# Tuning a minibinder against a Halobacteriales transcriptional regulator

The surface this binder covers lies near the C-terminus of its target, a transcriptional regulator from Halobacteriales. A long helix offers hydrophobic side chains flanked by acidic ones, then leads through a loop into a shorter helix.

Target sequence: MSPDQSDPDTTSAESDLPSFKTISQSLGKPRKELLTTFLESGRSVMNTAQLREHTTVARGSTLHHLEKLVEWGLVVEEDGREYHGRGGRDARTWALTDRGEQFCADHLGAPLSEFVSPEDVAELNAEVTEAMERVSEIENDLAAVLEAVADIGESTGYISNETATGLRKKSQRRN

Starting binder: SALAERFDRIADYISIIRDFLPPFSDVDDLERVLRAVRSIFRRLDEAGSNSRDVRAIKRLLRGLIRDLEEMIRERR

Computed backbone of the complex, before any changes:
């Protein structure tokens, strides 16, 4: 028995998808290799030729296994095409779904936050710089709290002048 | 790395603040510190990172917040 809140334009009744436990028991080497290829490439979208090149899956079986991963809700076929010198069926593109990313994180040891498209390398560099700036702001604010604690403690007599001076020096230290 | 050094200093500051707060008796002083620490926690949480270092700092900040809340409750 499943809830009736499915979207009218989709084929998915998510209650029909197998559990991750059932999937992991049935996964098999070819499908594990396909999922691992998404993880190791650092790409969330790959075409059939790319997937075939990076696995030991038999050439005639690659689409079969991809379609099974789609049936399990772990992979979706994208509308776009990505060429490596060939068109047609090898240019079809595939991506991990949110469910597929979660399965890989739970059963293949990949954190979901590590899926980064290679096309976004410049954006990644900017995000790292911004993250460092935010951490620096947090550090500065905590140093200010420490100075306030030193000031309050010294003015009330709970912290000696010598100790308060040491705390202020520590809060102002640069490395 | 420069980022790792910043996380280490952040953890050190939190530890030192926790060590020096217990003698404070003025609730207004404790509330000012608590507001500042809560603001810091929220900004770190808004960054959305799930890295091990960020989770460790958030855990330390939550501990400091709990200590401050308890100190304030005891002194009212």
């Amino acid at each position: 028995m499943s809830p009736d809140q499915s979207d009218p334009d989709t084929t998915s009744a998510e209650s029909d998808l197998p559990s991750f436990k059932t999937i992991s028991q049935s996964l098999g080497k070819p499908r594990k290799e396909l999922l691992t290829t998404f993880l190791e490439s650092g790409r969330s979208v790959m075409n059939t030729a790319q997937l075939r090149e990076h696995t030991t899956v038999a050439r005639g079986s690659t689409l079969h296994h991809l379609e099974k991963l789609v049936e399990w809700g772990l992979v979706v076929e994208e509308d776009g095409r990505e060429y490596h010198g060939r068109g047609g069926r090898d240019a079809r593109t595939w991506a991990l779904t949110d469910r597929g990313e979660q399965f890989c994180a739970d059963h293949l040891g990949a954190p979901l936050s590590e899926f980064v498209s290679p096309e976004d390398v410049a954006e990644l560099n900017a995000e790292v710089t911004e993250a460092m700036e935010r951490v620096s702001e947090i550090e500065n604010d905590l140093a200010a709290v420490l100075e306030a604690v030193a000031d309050i403690g010294e003015s009330t007599g709970y912290i000696s002048n010598e100790t308060a001076t040491g705390l202020r020096k520590k809060s102002q230290r640069r490395n | 790395s420069a980022l790792a050094e910043r996380f280490d200093r952040i953890a050190d500051y939190i530890s030192i603040i926790r060590d020096f707060l217990p003698p404070f008796s003025d609730v207004d002083d404790l509330e000012r510190v608590l507001r500042a620490v809560r603001s810091i926690f929220r900004r770190l949480d808004e960054a959305g990172s799930n890295s091990r270092d960020v989770r460790a700092i958030k855990r330390l900040l939550r501990g400091l917040i709990r200590d401050l809340e308890e100190m304030i409750r005891e002194r009212r």

The structures and binding effects described here may be plausible, but all are computed and none is measured. Each mutant is compared with the parent sequence, meaning the best design so far. Residues numbered up to 76 are the binder's, and higher numbers are the target's.

## The binder's first loop and the two helices beside it

What is your verdict on Pro23Tyr + Leu44Ile: a help, a hindrance, or neither?

Prediction: A large hindrance. Tyr23, in the loop, touches target Tyr158 as proline did, and Ile44 in helix 2 sits closer against Ile138, but Phe24 loses Gly153. Proline's rigidity may help shape the loop, though the two changes cannot be separated.

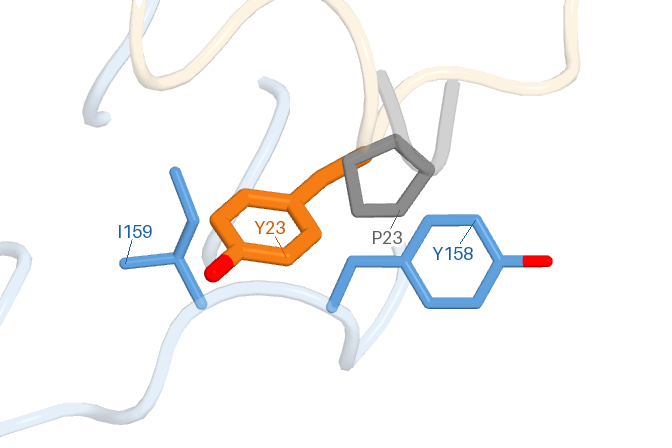
Pro23Tyr near target Tyr158 and Ile159, with the old side chain gray, the new one orange and target residues blue. In every panel, a dashed line is a polar contact in that particular model; the text follows the consensus of the predictions, so the two can differ.

Does binding rise after Arg9Leu + Tyr13Phe?

Prediction: No, it falls. In helix 1, Leu9 cannot keep arginine's salt bridge to target Glu139. Phe13 retains tyrosine's packing but lacks the hydroxyl that bonded to the backbone of Lys170 and Ser171. Either loss could contribute.

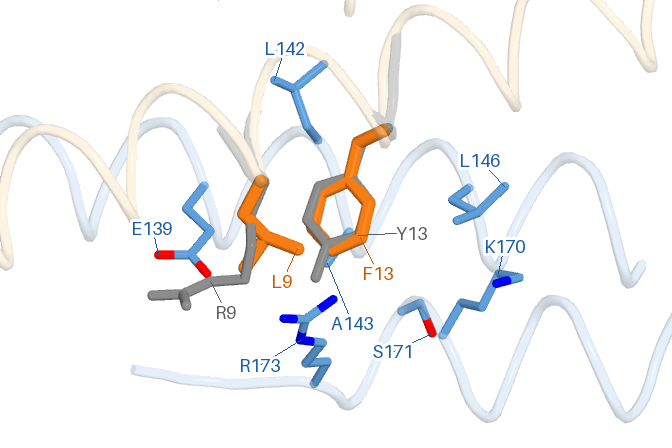
Arg9Leu + Tyr13Phe near target Glu139, Leu146, Lys170 and Ser171.

Is binding preserved, improved, or reduced following Leu44Thr?

Prediction: Improved. Leucine only grazed target Ile138, whereas threonine rests against it. Elsewhere, Ile10 and Ile57 reach Val135 and the Asp26 backbone bonds to Tyr158, while Pro23 and Ile40 give up contacts. The gain may come from this wider resettling. Thr44 joins the parent sequence.

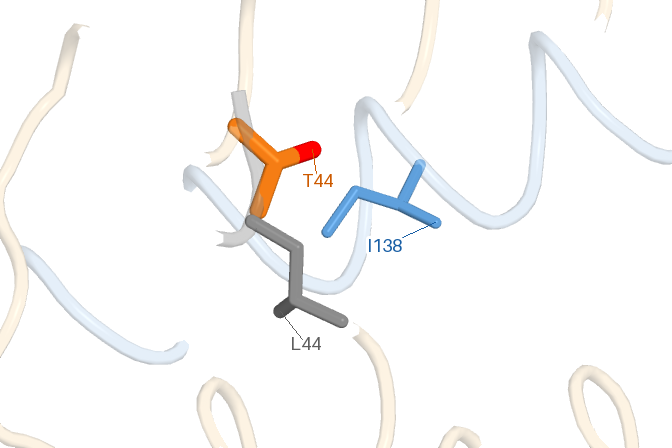
Leu44Thr beside target Ile138.

## The target's long helix and the loop beyond it

Would you call Ile17Trp a help, a hindrance, or neither?

Prediction: A severe hindrance. Ile17, in helix 1, lies against target Val145 and Leu146. With tryptophan there, no reliable bound arrangement emerges, suggesting that the space is too tight for a double ring.

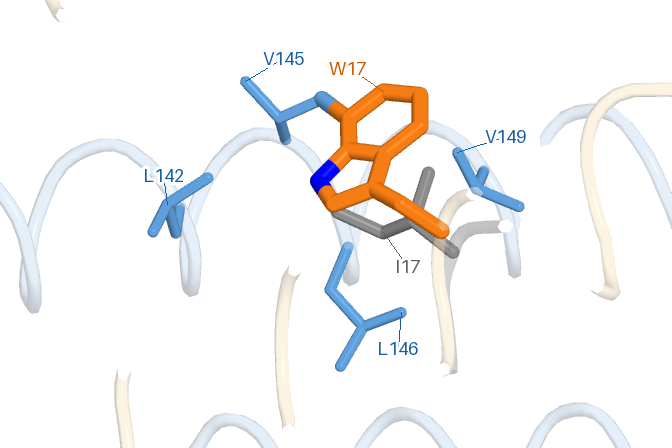
Ile17Trp with target Leu142, Val145, Leu146 and Val149.

Can you determine whether binding rises after Ile10Val + Tyr13Gln?

Prediction: No, it falls steeply. The shorter Val10 no longer reaches target Val135. Gln13 keeps Leu142 and Leu146 but loses Ala143, Ser171 and the hydrogen bond to Lys170, and the binder shifts. Both changes remove nonpolar surface from helix 1, a likely cause.

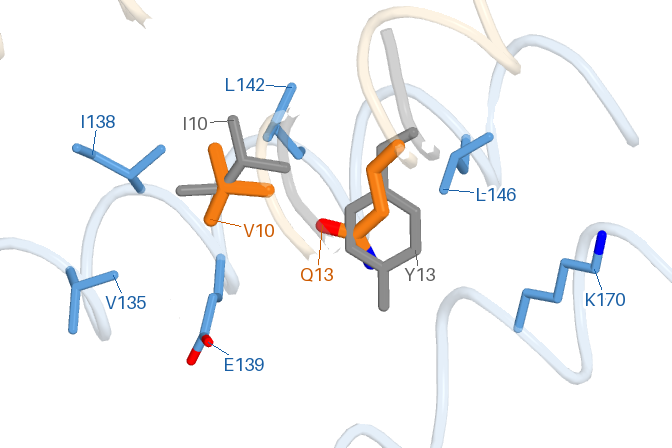
Ile10Val + Tyr13Gln near target Val135, Leu142, Leu146 and Lys170.

Does Leu21Val + Phe24Val + Leu44's successor change, Thr44Tyr, preserve, improve, or reduce binding?

Prediction: It reduces it. Val21 gains a firmer contact with target Val149, and Tyr44 still meets Ile138. However, Val24 loses the phenyl ring's hold on Val149, Ile152, Gly153 and Tyr158, and the binder moves. Shrinking this loop residue is a plausible but unisolated cause.

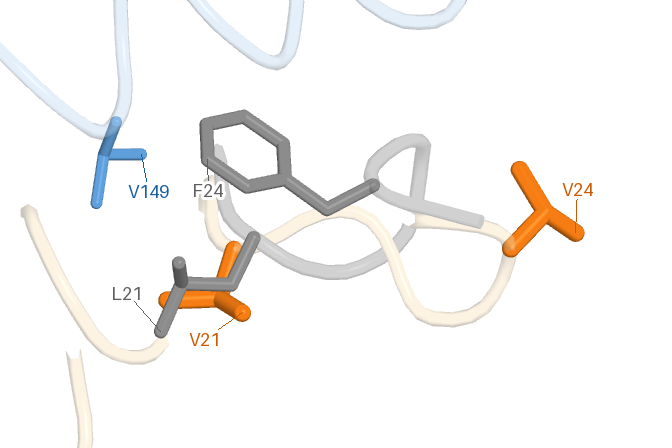
Leu21Val + Phe24Val near target Val149.

How do you judge Val33Ala + Ser49Ala: a help, a hindrance, or neither?

Prediction: A major hindrance. Val33 in helix 2 touched target Val149, while Ser49, in the next loop, merely brushed Arg134. Neither alanine holds a contact, and the binder shifts. Valine had the more substantial contact, so its removal may matter more.

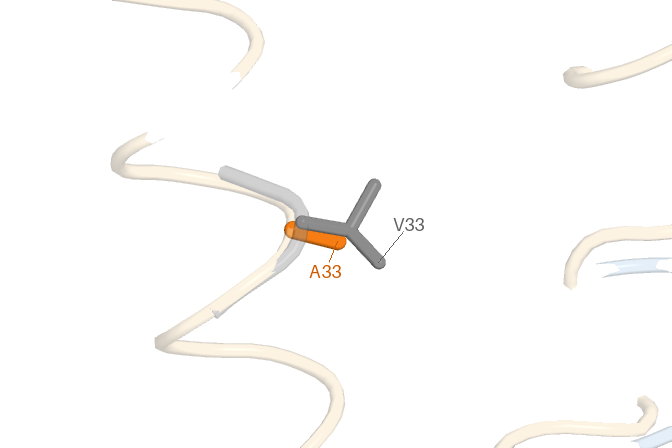
Val33Ala, with no target residue close enough to be drawn.

Will binding rise after Asp29Lys?

Prediction: No, it drops sharply. Asp29 in helix 2 touches target Ile152 and hydrogen-bonds to Tyr158. Lysine, longer and oppositely charged, keeps only the Ile152 contact. The binder shifts, and Phe24 leaves Val149.

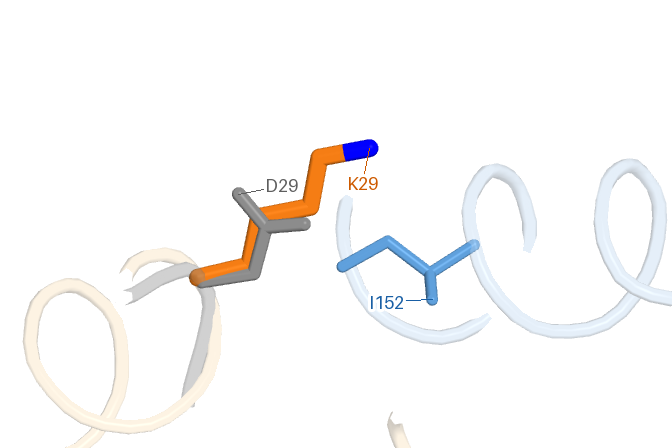
Asp29Lys beside target Ile152.

Is binding preserved, improved, or reduced following Asp29Glu?

Prediction: Greatly reduced. Glutamate keeps the charge and the Ile152 contact, yet it too loses the hydrogen bond to target Tyr158, as does the Asp26 backbone. In this parent sequence, aspartate's exact reach seems to matter, since charge alone does not suffice.

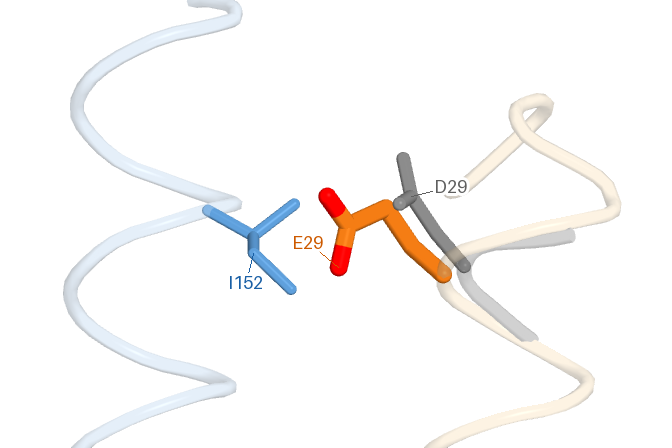
Asp29Glu beside target Ile152.

Is Val33Ala + Leu61Ser a help, a hindrance, or neither?

Prediction: A large hindrance. Val33 met target Val149, and Leu61 in helix 3 met Leu142. With a smaller residue and a polar one in their places, no dependable complex is modelled. The binder's own core may suffer too. Both mutants containing Ala33 fare badly, though neither tests it alone.

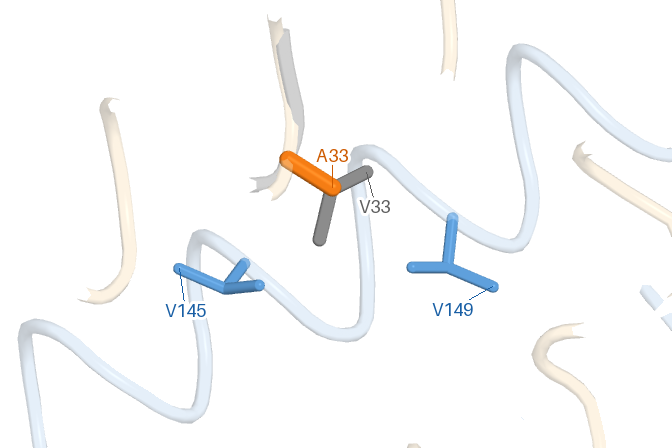
Val33Ala laid onto the parent's pose, near target Val145 and Val149.

## Where helix 1 meets both target helices

Does binding go up after Tyr13Phe + Ile16Asp?

Prediction: Yes, it rises. Phe13 gives up its backbone hydrogen bond but packs broadly, from target Glu139 and Leu142 across to Lys170 and Ser171. Asp16 turns a simple contact with Lys170 into a salt bridge and also touches Leu146 and Leu167. The binder shifts, bringing Ile17 and Leu21 onto Val149. The new charge pair is an appealing explanation, but it is not isolated. Both changes enter the parent sequence.

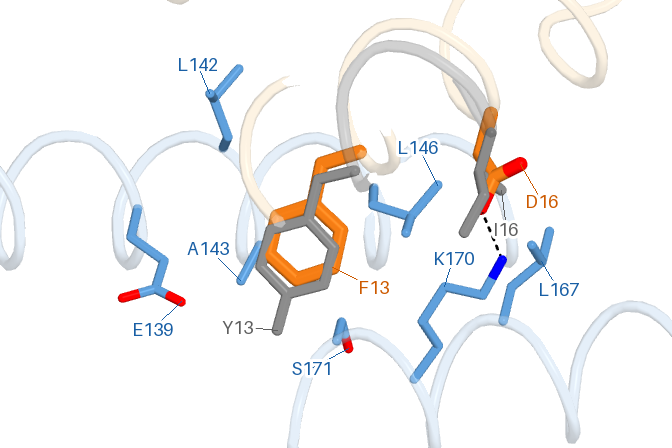
Tyr13Phe + Ile16Asp with target Leu142, Leu146, Leu167 and Lys170.

Is binding preserved, improved, or reduced by Ile17Trp + Phe20Leu?

Prediction: Heavily reduced. Ile17 covered target Val145, Leu146 and Val149, and Phe20 covered Ile159, Thr163 and Leu167. The mutant yields no trustworthy placement. Trp17 alone did the same earlier, so crowding there could explain the result without Leu20.

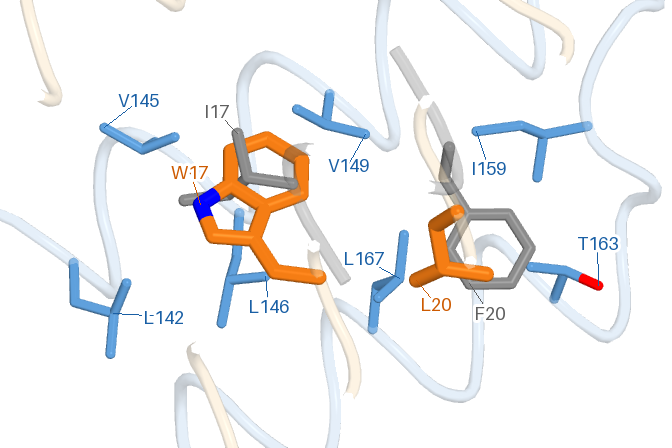
Ile17Trp + Phe20Leu with target Val145, Leu146, Val149, Ile159 and Leu167.

What is your verdict on Glu5Gln + Thr44Ile: a help, a hindrance, or neither?

Prediction: Neither, really. Glu5 in helix 1 only skimmed target Asn175, and glutamine makes no lasting contact. Ile44 meets Ile138 as threonine did, so the hydroxyl appears dispensable. The parent sequence stays.

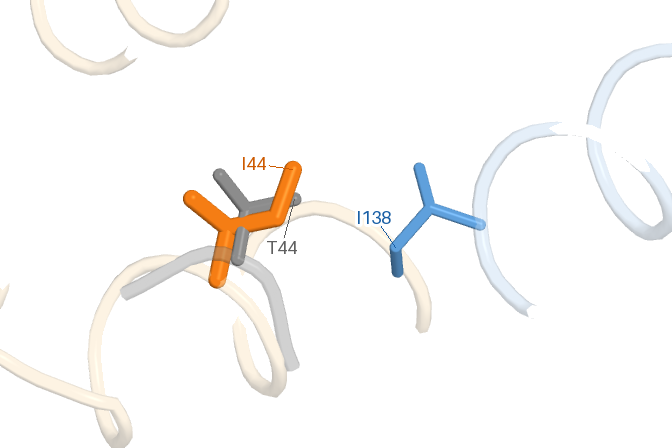
Thr44Ile beside target Ile138.

Can you tell whether binding rises after Arg6Leu + Phe13His + Asp29Gly?

Prediction: No, it falls a long way. Leu6 in helix 1 packs against the target but forfeits the salt bridge to Glu139. The smaller, more polar His13 keeps only Leu142 and Ala143, and Gly29 lets go of Ile152. With three losses together, none can be singled out.

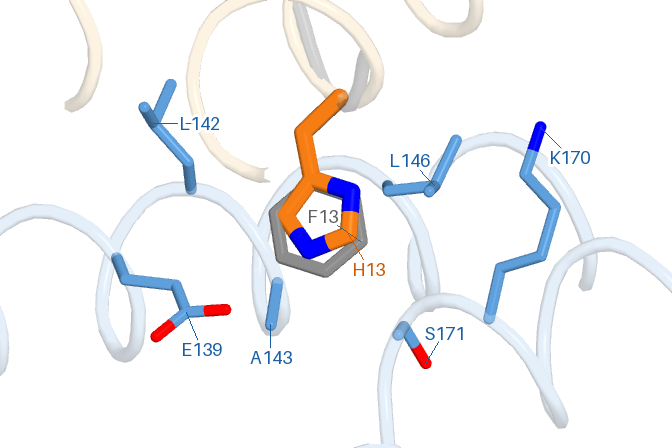
Phe13His near target Leu142, Ala143, Leu146 and Lys170.

Is binding preserved, improved, or reduced following Phe13Tyr + Asp19Ser + Asp29Glu?

Prediction: Preserved. Tyr13 matches phenylalanine's packing and restores the hydrogen bond to target Lys170. Ser19 drops a faint contact with Tyr158, Glu29 still touches Ile152, and the binder shifts. Glutamate may be tolerated now because Asp29 in this parent has no hydrogen bond to Tyr158 to lose. None of the changes is kept.

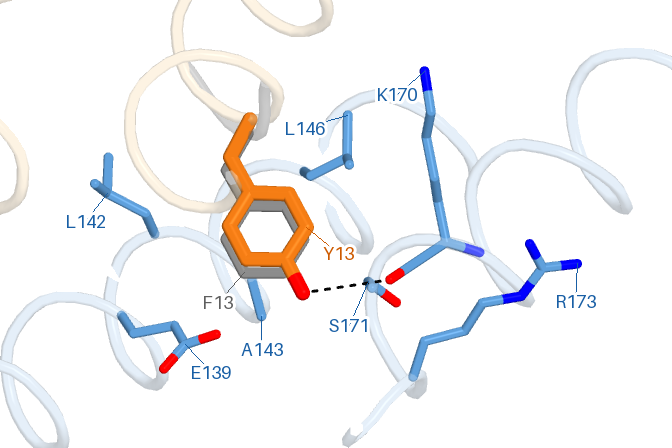
Phe13Tyr near target Leu142, Leu146, Lys170 and Ser171.

Would Phe20Ala + Thr44Pro be a help, a hindrance, or neither?

Prediction: Neither. Ala20 retains only glancing contacts where the ring lay on target Ile159, Thr163 and Leu167, and Pro44 scarcely reaches Ile138. The binder shifts and Phe24 picks up Val149 and Ile152, which may compensate, but the contacts do not fully explain this tolerance. The parent sequence is unchanged.

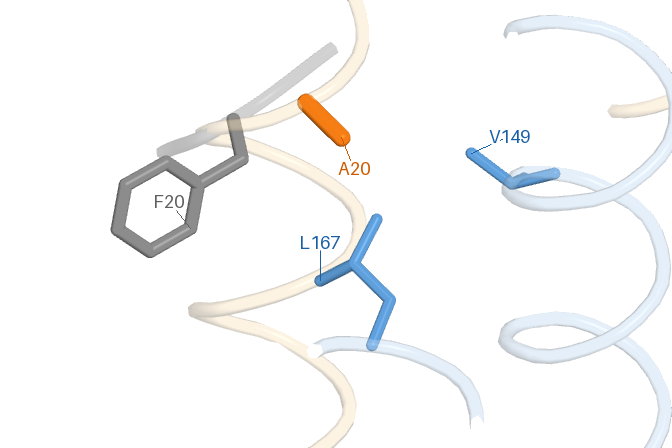
Phe20Ala near target Val149 and Leu167.

## The two ends of the interface

Does binding rise after Leu3Met + Arg43Lys + Ala47Leu?

Prediction: Yes, it rises. Met3 keeps leucine's contacts with target Met132 and Val135. In helix 2, Arg43 paired only with Asp141, whereas Lys43 bridges to both Glu137 and Asp141 and touches Ile138. Leu47 reaches Arg134, Val135 and Ile138, where alanine hardly met the target. Better charge pairing and added nonpolar coverage probably both contribute, though neither is tested alone. All three changes are carried forward.

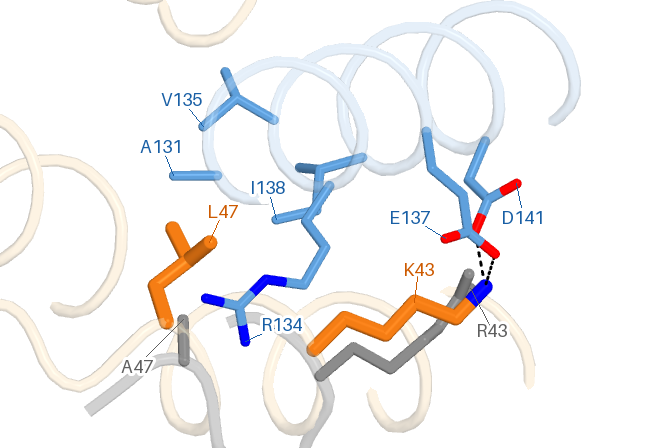
Arg43Lys + Ala47Leu with target Arg134, Val135, Glu137, Ile138 and Asp141.

Is binding preserved, improved, or reduced following Ser25Thr + Arg32Ser?

Prediction: Preserved. Thr25 in the loop sits closer against target Ile152, while Ser32 in helix 2 abandons arginine's light contacts with Ala148 and Ile152. These peripheral adjustments appear to matter little, and neither is kept.

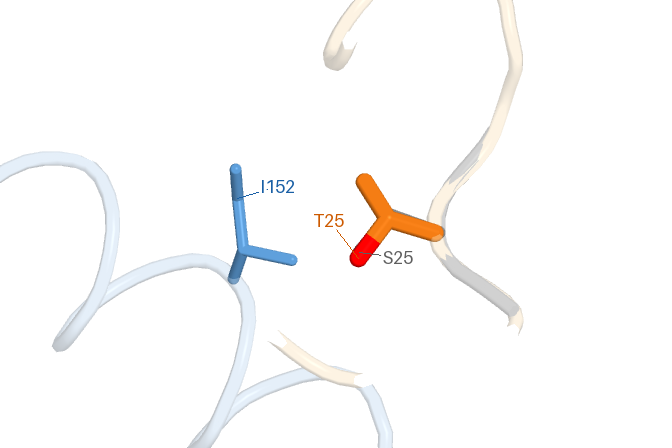
Ser25Thr beside target Ile152.

## What the target wants from a binder

The best design carries Leu3Met + Tyr13Phe + Ile16Asp + Arg43Lys + Leu44Thr + Ala47Leu. It is predicted to bind far better than the starting binder, with a confidently modelled interface.

Final binder: SAMAERFDRIADFISDIRDFLPPFSDVDDLERVLRAVRSIFRKTDELGSNSRDVRAIKRLLRGLIRDLEEMIRERR

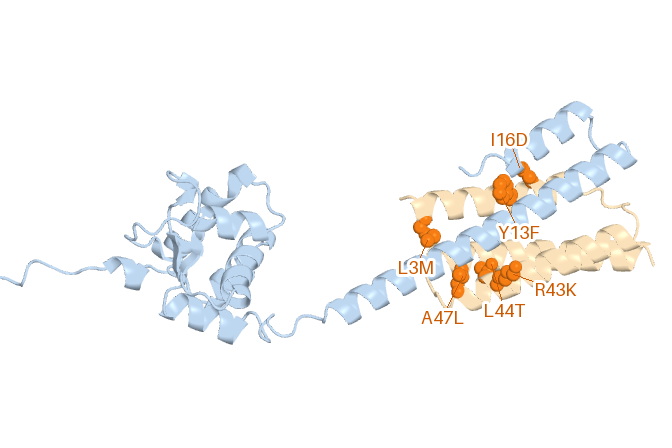
The final complex, with the target pale blue, the binder pale orange and side chains that differ from the start as orange spheres.

The predictions favor continuous nonpolar coverage of the target's long helix, from Val135 and Ile138 through Leu142 and Leu146 to Val149. On the binder, that means isoleucine at 10 and 17, phenylalanine or tyrosine at 13, and hydrophobic side chains at 33, 47 and 61. They also favor complementary charges along the edges: Arg6 and Arg9 facing target Glu139, Asp16 facing Lys170, and Lys43 between Glu137 and Asp141. Near target Ile152 and Tyr158, keeping Pro23, Phe24 and Asp29 is the safest course. Much of this evidence comes from combined changes.

Positions 20 and 44 show some latitude, as do the peripheral positions 5, 19, 25 and 32. The predictions argue most directly against tryptophan at 17 and against replacing Asp29 while it bonds to Tyr158. They also disfavor mutants that put glutamine or histidine at 13, shrink the hydrophobic contacts at 24, 33 or 61, or give up a salt bridge to Glu139.